Scientist: What stands out at this site is a target tyrosine ringed by greasy binder side chains. The target is a cysteine metabolism repressor from Sedimentisphaera, and the design is an 83-residue minibinder.

Target: MKLTAKSRYGIRAAIELALRWQKGPVQIKIIAENENISLKYLEQLLTQMKSADLVQSIRGAKGGYYLTKSPDQITLYDIIRVIEGPIEPVECMSGMNICGDCERCAVKDISQYMSDMIADELKKHDLKTLAEKTLELRNAESEKANG

Starting binder: GISFEELFDLELFALILGDPEAKEKKRKLIEEAKDPEKKEELIKDFVEAMREDFENDPEFGGDFTDEDIREIAKKEIERLEAQ

Structure prediction before any mutation:
């Protein structure tokens, strides 16, 4: 499994929505400006997250995007899996029997263990906590710039 | 605690385990983003990495032009520069 730039930007977009949880739909331009993400790239990421029901949208001039669940119910694992797909260290774990001997393969057992470890670690980091840390870091950076 | 940028890095797994080399690498990237000559090198490096990612995921990246990819890269390096 390889974490790509998509995961970074998807997580940043989700954090912007979490910061505005229950404050109404968030226009895509607001997310793009606050996180400095190109609008076209952000549209593609939000479409992917919407297809997986992490976000929803409301059309119209007062519309925008919002999280489908409370931020404390969404983890890094939930976001990364939507964006990157299943977290699998080797291809044979994707359900393709490439080697032809998966039932007797020690590599599959070690790879499943590593996949489980990675998933368990990612599940420890919820979006509410990440949003709070992000806000703390932004406030600290603003104080340095102004002071 | 883990900083916001550490959670977004490719080395997230290693940083969660407390790898000081990953933290120093990020600090050096921020310094390079502030140097005009190194900034352009970072943009080119990021463009190449993203082009590879989009080639490996054509359903997601198939509609992105080289201009689109460069804009994404520039915006990220500008974000680092502002830190």
């Amino acid at each position: 499994m390889k974490l790509t730039a998509k995961s970074r930007y998807g997580i940043r977009a989700a954090i912007e929505l979490a910061l505005r949880w229950q404050k109404g739909p968030v226009q895509i331009k607001i997310i793009a400006e606050n996180e400095n993400i190109s609008l076209k790239y952000l549209e593609q990421l939000l479409t992917q997250m919407k297809s997986a029901d992490l976000v929803q949208s409301i059309r119209g001039a007062k519309g925008g995007y919002y999280l489908t669940k409370s931020p404390d119910q969404i983890t890094l694992y939930d976001i990364i899996r939507v964006i990157e797909g299943p977290i699998e260290p080797v291809e044979c774990m994707s359900g393709m029997n490439i080697c032809g001997d998966c039932e007797r393969c020690a590599v599959k057992d070690i790879s499943q263990y590593m996949s489980d470890m990675i998933a368990d670690e990612l599940k420890k980091h919820d979006l509410k906590t990440l949003a709070e840390k992000t806000l703390e870091l932004r406030n600290a950076e603003s104080e340095k710039a102004n002071g | 605690g883990i900083s916001f940028e550490e959670l977004f890095d490719l080395e997230l797994f290693a940083l969660i385990l407390g790898d000081p080399e990953a933290k120093e690498k990020k600090r050096k990237l921020i310094e390079e983003a502030k140097d005009p000559e190194k900034k352009e090198e970072l943009i080119k490096d990021f463009v190449e990495a993203m082009r590879e990612d989009f080639e490996n995921d054509p359903e997601f990246g198939g509609d992105f032009t080289d201009e689109d990819i460069r804009e994404i890269a520039k915006k990220e390096i500008e974000r680092l520069e502002a830190q």

Colleague: That is the target's Tyr41, surrounded by the binder's Met50, Phe54, Phe60, Phe64 and Ile72. All structures and outcomes here are computed, not measured. Each trial edits the binder and is compared with the working design, the best one so far.

Scientist: Leu7→Phe, Phe8→Leu, Lys75→Gln and Arg79→Phe together: keep or toss?

Colleague: Toss; predicted binding worsens. Phe8, in the opening loop, lies against the target's Arg8 and Ile11, while the smaller leucine finds no steady partner, nor does either residue at position 7. In helix 5, Gln75 keeps the backbone hydrogen bond to the target's Asn36 but loses Ser38, and Phe79 trades Arg12 for Asn36. No single edit can be blamed.

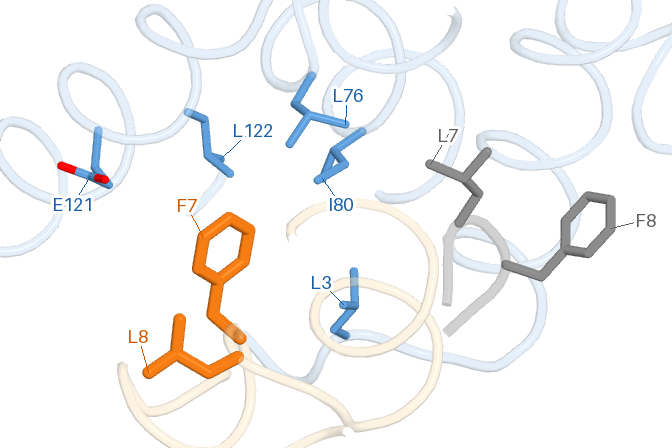
Phe8→Leu and Leu7→Phe near the target's Leu3, Leu76 and Leu122, with old side chains gray, new ones orange and target residues blue. Here and below, any dashes link polar atoms that lie close in one sampled model; the discussion ignores those that don't recur across predictions.

Scientist: With Glu5→Lys, Phe8→Val, Phe60→His and Glu76→Arg, would the binder hold on more firmly?

Colleague: No, about as firmly, by prediction, but in a different pose. His60 leaves the target's Tyr41 patch for Tyr113, Lys5 reaches Met117 and Glu121, and Val8 also meets Glu121. Arg76 loses the glutamate's salt bridges to the target's Arg8 and Arg12. The tie says little about the original pose, and the starting design stays.

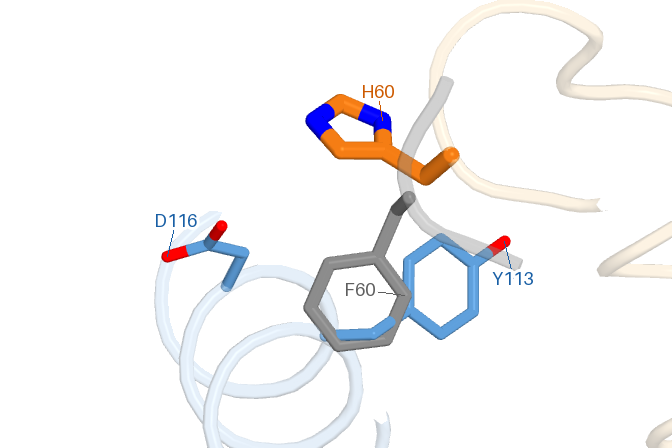
Phe60→His with the target's Tyr113 and Asp116.

Scientist: Does the Leu17→Tyr variant bind less well than the working design?

Colleague: No, it is predicted to bind better, and the edit carries forward. Leu17, in helix 1, has no steady target contact. Tyrosine rests against the target's Glu121 and His125 and hydrogen-bonds to both. Its longer reach and hydroxyl probably suit this polar edge.

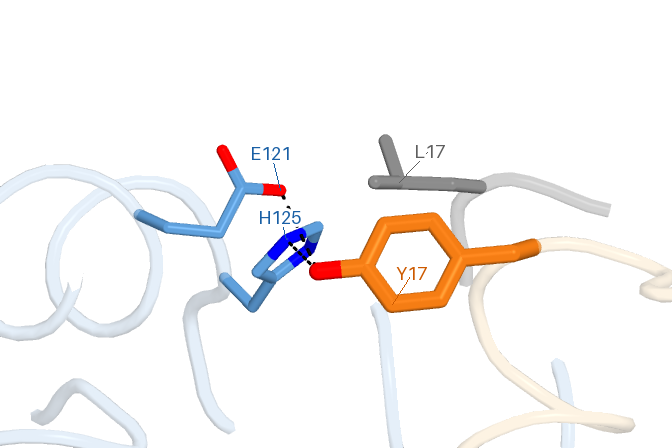
Leu17→Tyr with the target's Glu121 and His125.

Scientist: Is Glu76→Trp worth it?

Colleague: Probably not; binding is predicted to fall. Glu76, in helix 5, hydrogen-bonds to the target's Tyr9 and pairs with Arg12. Tryptophan does neither and only grazes Tyr9 and Asn36. The neighboring Lys75 also loses its hydrogen bond to the target, so the large ring may unsettle the helix's fit.

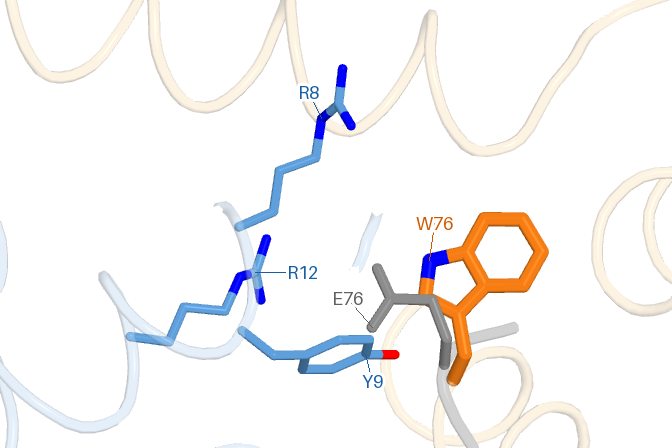
Glu76→Trp with the target's Arg8, Tyr9 and Arg12.

Scientist: Is Glu6→Pro expected to increase affinity?

Colleague: No change is expected, and it isn't adopted. This loop glutamate only brushes the target's Leu3, and proline has no steady partner, so little is at stake.

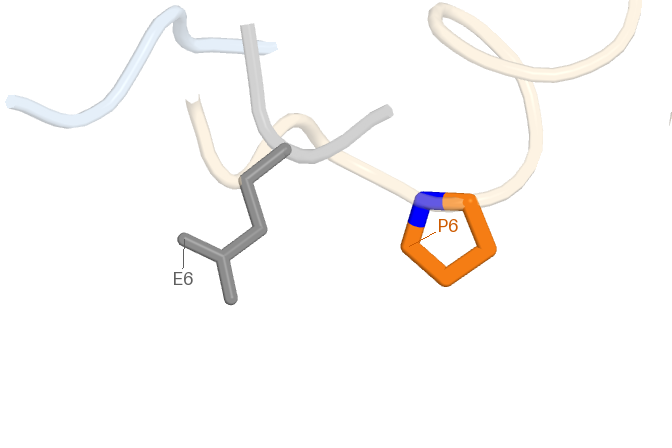
Glu6→Pro, with no target residue close enough to draw.

Scientist: Asp53→Tyr: keep or toss?

Colleague: Toss; predicted binding is far worse. Asp53, in helix 3, sits against the target's Thr4. With tyrosine, the complex has no reliable modelled arrangement. A ring may be too big there, but there are no trustworthy new contacts to check that against.

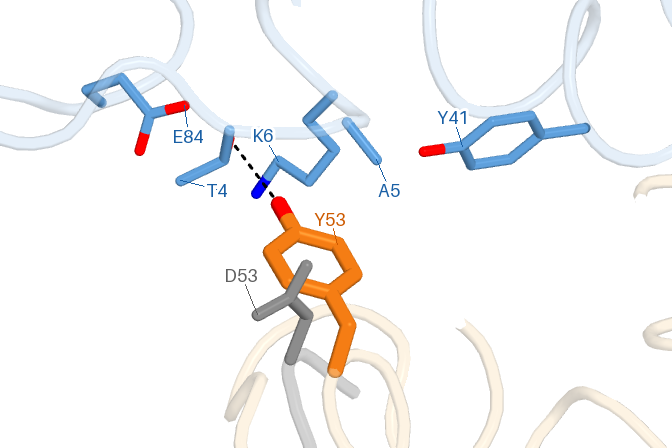
Asp53→Tyr with the target's Thr4, Ala5, Lys6 and Tyr41.

Scientist: Would Glu76→Val give a firmer hold?

Colleague: No, a far weaker one is predicted. Valine cannot make glutamate's polar bonds to the target's Tyr9 and Arg12, and its branched side chain is poorly suited to a helix. Either could matter, but the binder's placement is too uncertain to tell.

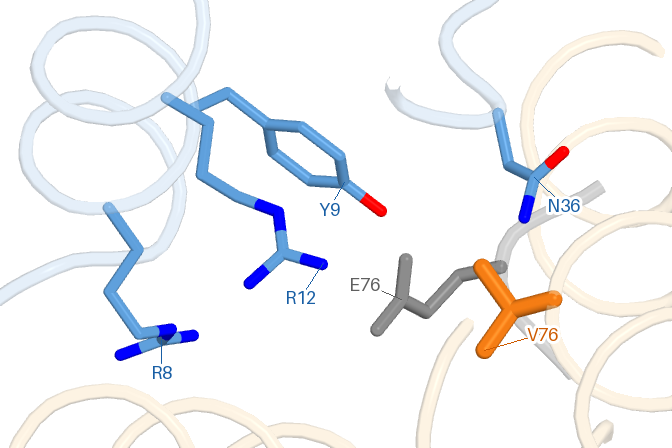
Glu76→Val with the target's Arg8, Tyr9, Arg12 and Asn36.

Scientist: Does a variant with Glu11→Ala, Ile16→Met, Tyr17→His and Phe60→Met bind less well?

Colleague: Yes, far less well in the prediction. All the edited helix 1 positions let go. Position 11 loses its salt bridge to the target's Arg12, position 16 loses His125, Leu130 and Lys133, and position 17 loses Glu121 and His125. Met60 stays near the target's Tyr41 but gives up Leu45 and the backbone hydrogen bond to Gln44. Their shares of the damage can't be separated.

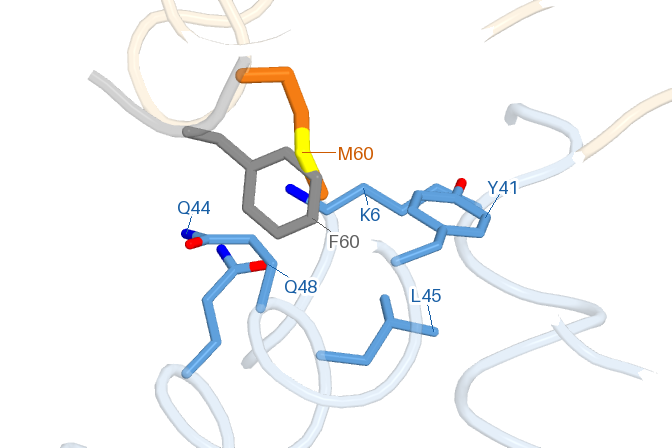
Phe60→Met with the target's Lys6, Tyr41, Gln44, Leu45 and Gln48.

Scientist: How about Phe46→His? Worth it?

Colleague: Probably, yes. A gain is predicted, and it joins the working design. Phe46, in helix 3, leans on the target's Arg8 and Tyr9. The smaller, more polar histidine stays against Tyr9 and hydrogen-bonds to it, while the binder's Glu76 loses its own bond to that tyrosine. Since the bond merely changes hands, it may not explain the gain.

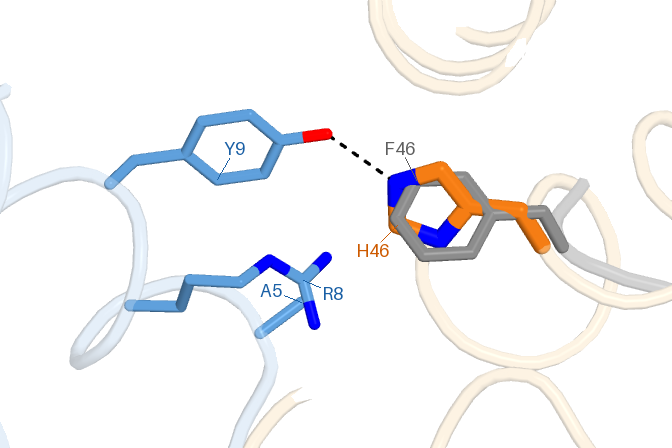
Phe46→His with the target's Ala5, Arg8 and Tyr9.

Scientist: Is Lys75→Tyr expected to raise affinity?

Colleague: No; a large decrease is expected. Lys75 lies along the target's loop at Asn36 and Ser38. Tyrosine keeps the backbone hydrogen bond but shifts its packing from Asn36 to Ile37, and the binder's Glu71 loses Ser38. A rigid ring may fit worse than a flexible chain, though these modest changes hardly account for such a drop.

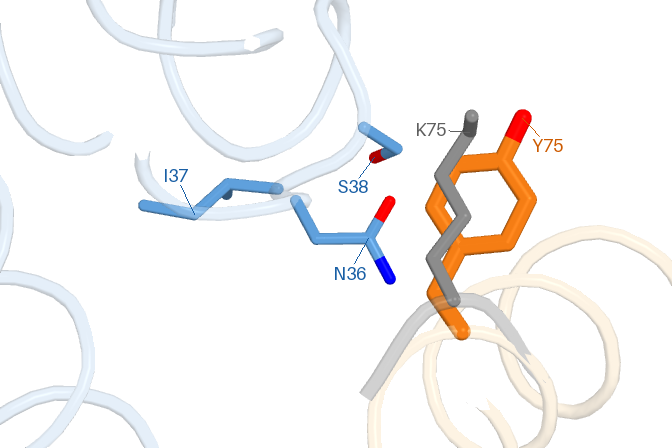
Lys75→Tyr with the target's Asn36, Ile37 and Ser38.

Scientist: Keep or toss Glu76→Phe?

Colleague: Toss; modelled binding worsens. The ring still touches the target's Tyr9 but cannot form a salt bridge with Arg12, which pairs with the binder's Glu11 instead. The binder's Phe4 and Phe8 also lose contacts, so the cost may not be purely local.

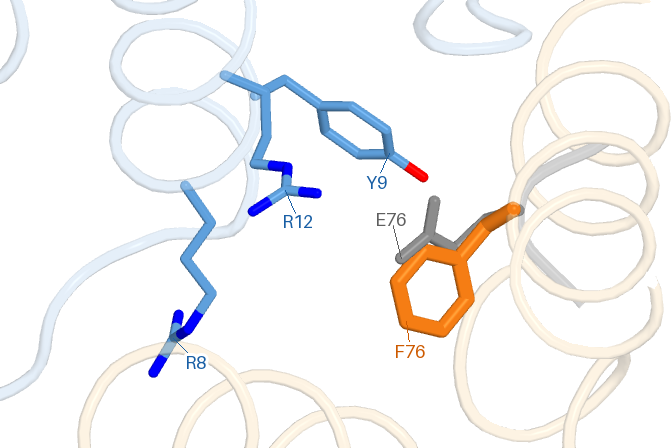
Glu76→Phe with the target's Arg8, Tyr9 and Arg12.

Scientist: Would the binder grip more firmly with Lys74→Arg?

Colleague: No, the predicted grip is about the same. Neither side chain at this helix 5 position steadily touches the target, and the charge is unchanged. Lysine stays.

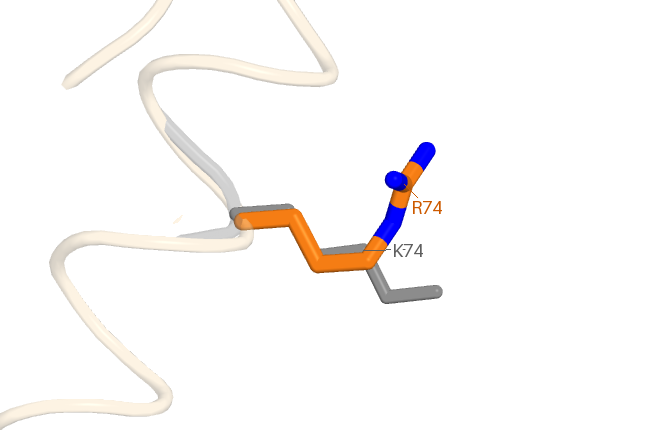
Lys74→Arg, with no target residue near enough to show.

Scientist: With His46 now in place, does Glu6→Pro bind less well than the working design?

Colleague: No, it is predicted to bind just as well. Glutamate has no steady partner here, and proline only skims the target's Met1 and Lys2. The binder's Phe4, Phe8 and His46 shed some packing without evident cost. Glu6 stays.

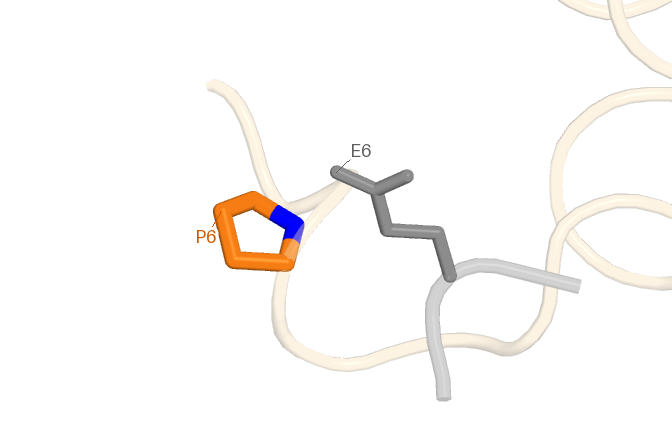
Glu6→Pro, with no target residue within drawing range.

Scientist: Is Glu71→Asp worth making?

Colleague: Not for binding; no change is expected, so it is left out. Glu71, in helix 5, rests on the target's Ser38, which the shorter aspartate scarcely reaches. That contact seems to matter little, although the binder's opening loop also rearranges its contacts.

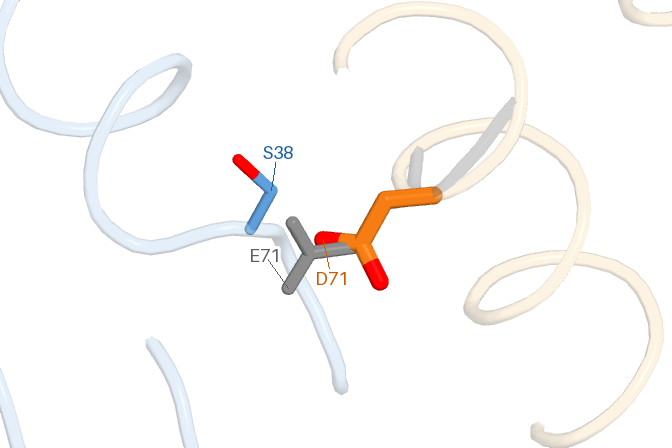
Glu71→Asp with the target's Ser38.

Scientist: Should we expect higher affinity from Glu76→Gly?

Colleague: No; no change is expected, and Glu76 stays. Glycine gives up the salt bridge to the target's Arg12 and most contact with Tyr9, while the binder's Arg79 gains a salt bridge to the target's Glu35. So the Arg12 bridge is dispensable. Tryptophan, valine and phenylalanine more likely suffer from placing greasy bulk in a polar spot.

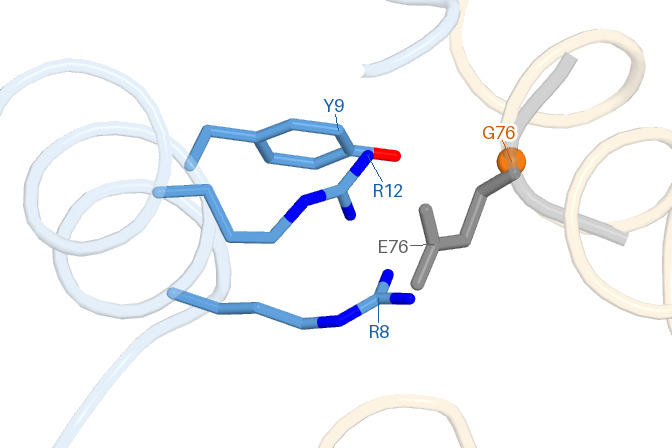
Glu76→Gly with the target's Arg8, Tyr9 and Arg12.

Scientist: His46→Ile: keep or toss?

Colleague: Either; predicted binding is unaffected, so His46 remains. Isoleucine loses both the packing and the hydrogen bond with the target's Tyr9, but the binder's Glu76 takes that bond back. Histidine's bond is therefore not essential. Both residues are smaller than phenylalanine, so relief of crowding could explain the earlier gain.

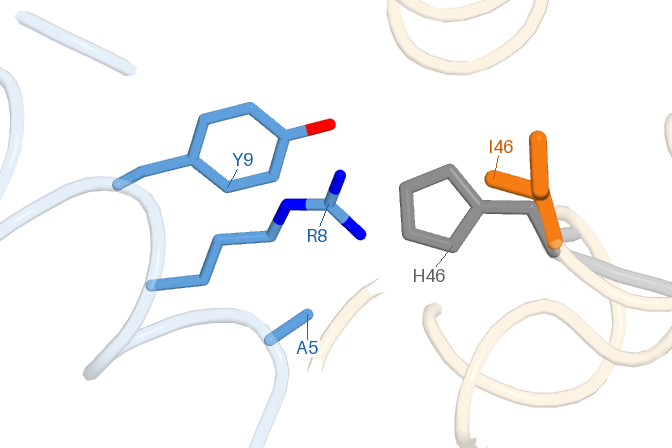
His46→Ile with the target's Ala5, Arg8 and Tyr9.

Scientist: Would Phe4→Leu, Leu12→Glu, Asp68→Glu and Ile72→Tyr tighten the hold?

Colleague: No, it is predicted to be far weaker, with no dependable docking. Beforehand, Phe4 touches the target's Ala5 and Arg8, Leu12 meets Leu76, Asp68 pairs with Lys40, and Ile72 nestles against Tyr9 and Tyr41. A charge facing leucine or a ring crowding the tyrosines could hurt, but neither is tested alone.

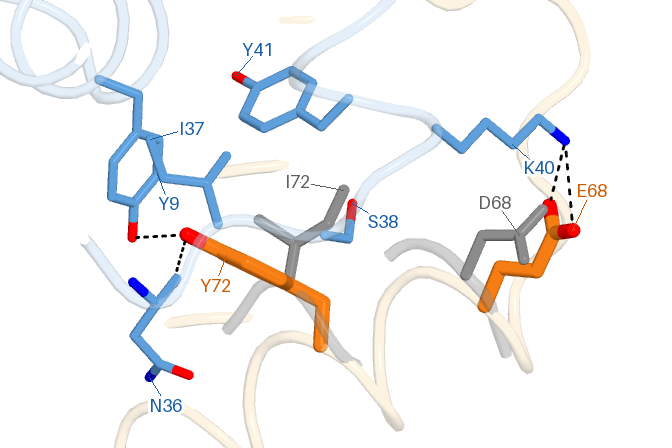
Ile72→Tyr and Asp68→Glu with the target's Tyr9, Ser38, Lys40 and Tyr41.

Scientist: Does Phe54→Glu bind less well than the working design?

Colleague: Yes, far less well, according to the prediction. Phe54, in helix 3, presses against the target's Tyr41, whereas glutamate makes no lasting contact. The binder's Phe60 also loses its backbone hydrogen bond to the target's Gln44. A charge probably disrupts the greasy cluster around the tyrosine.

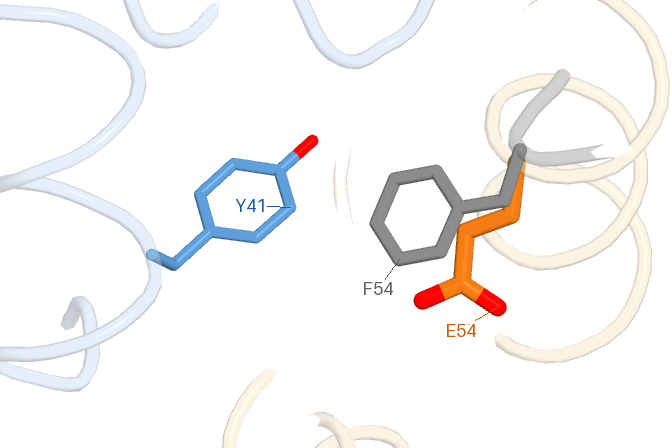
Phe54→Glu with the target's Tyr41.

Scientist: What about Leu10→Pro, Lys23→Glu, Arg70→Glu and Lys75→Met? Worth it?

Colleague: Probably, yes. A gain is predicted, and all four carry forward. Positions 10, 23 and 70 have no steady target contact before or after. Met75 keeps lysine's contacts with the target's Asn36 and Ser38 and adds Ile37, plausibly because it is flexible and uncharged. Meanwhile the binder's Phe4 moves from the target's Arg8 to Ile118 and Glu121, and Ile2 reaches Met117. Proline might encourage that shift, but no edit can take the credit alone.

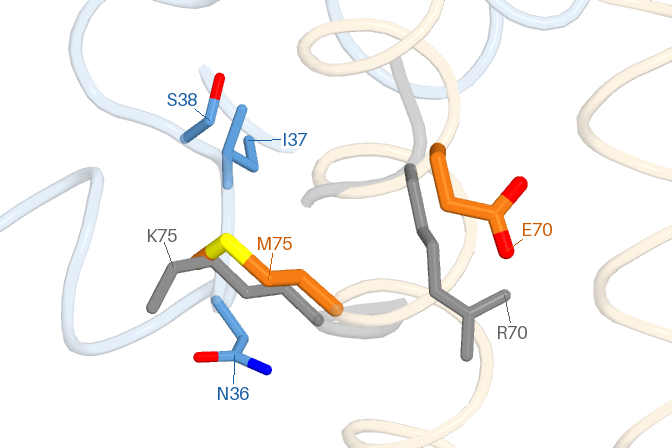
Lys75→Met and Arg70→Glu with the target's Asn36, Ile37 and Ser38.

Scientist: Where does that leave the binder?

Colleague: That design is the best overall, carrying Leu10→Pro, Leu17→Tyr, Lys23→Glu, Phe46→His, Arg70→Glu and Lys75→Met. It is predicted to bind far better than the start, with a confidently modelled interface.

Final binder: GISFEELFDPELFALIYGDPEAEEKKRKLIEEAKDPEKKEELIKDHVEAMREDFENDPEFGGDFTDEDIEEIAKMEIERLEAQ

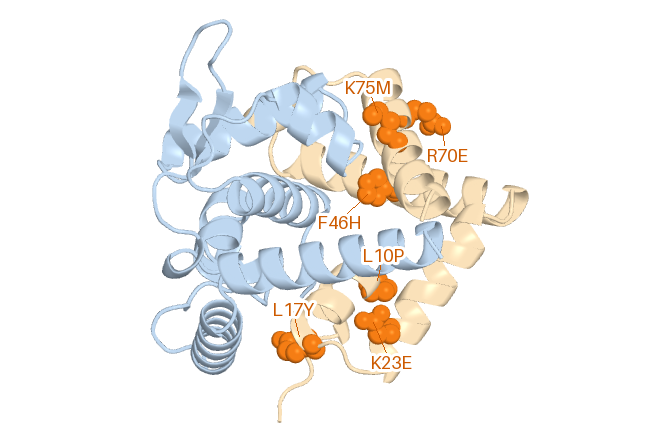
The whole final complex, with the target pale blue, the binder pale orange and side chains that differ from the start as orange spheres.

Scientist: So what does this target want from a binder?

Colleague: The predictions favor a hydrophobic collar around its Tyr41, made by the binder's Met50, Phe54, Phe60, Phe64 and Ile72, though only Phe54 is tested alone. Beside it, the binder's Asp57 and Asp68 meet the target's Lys6 and Lys40. On a second patch, the binder's Phe8, Leu15 and Ile16 cover target leucines, and tyrosine at binder position 17 is favored for reaching the target's Glu121 and His125.

Elsewhere on the binder, they favor histidine or isoleucine over phenylalanine at 46, a small residue like aspartate at 53, and a flexible chain at 75, with methionine supported only as part of a group. Position 76 takes glutamate or glycine, while the swaps at 6, 71 and 74 make little difference. They argue against an acid at 54, tyrosine at 53 or 75, and bulky or branched hydrophobic side chains at 76.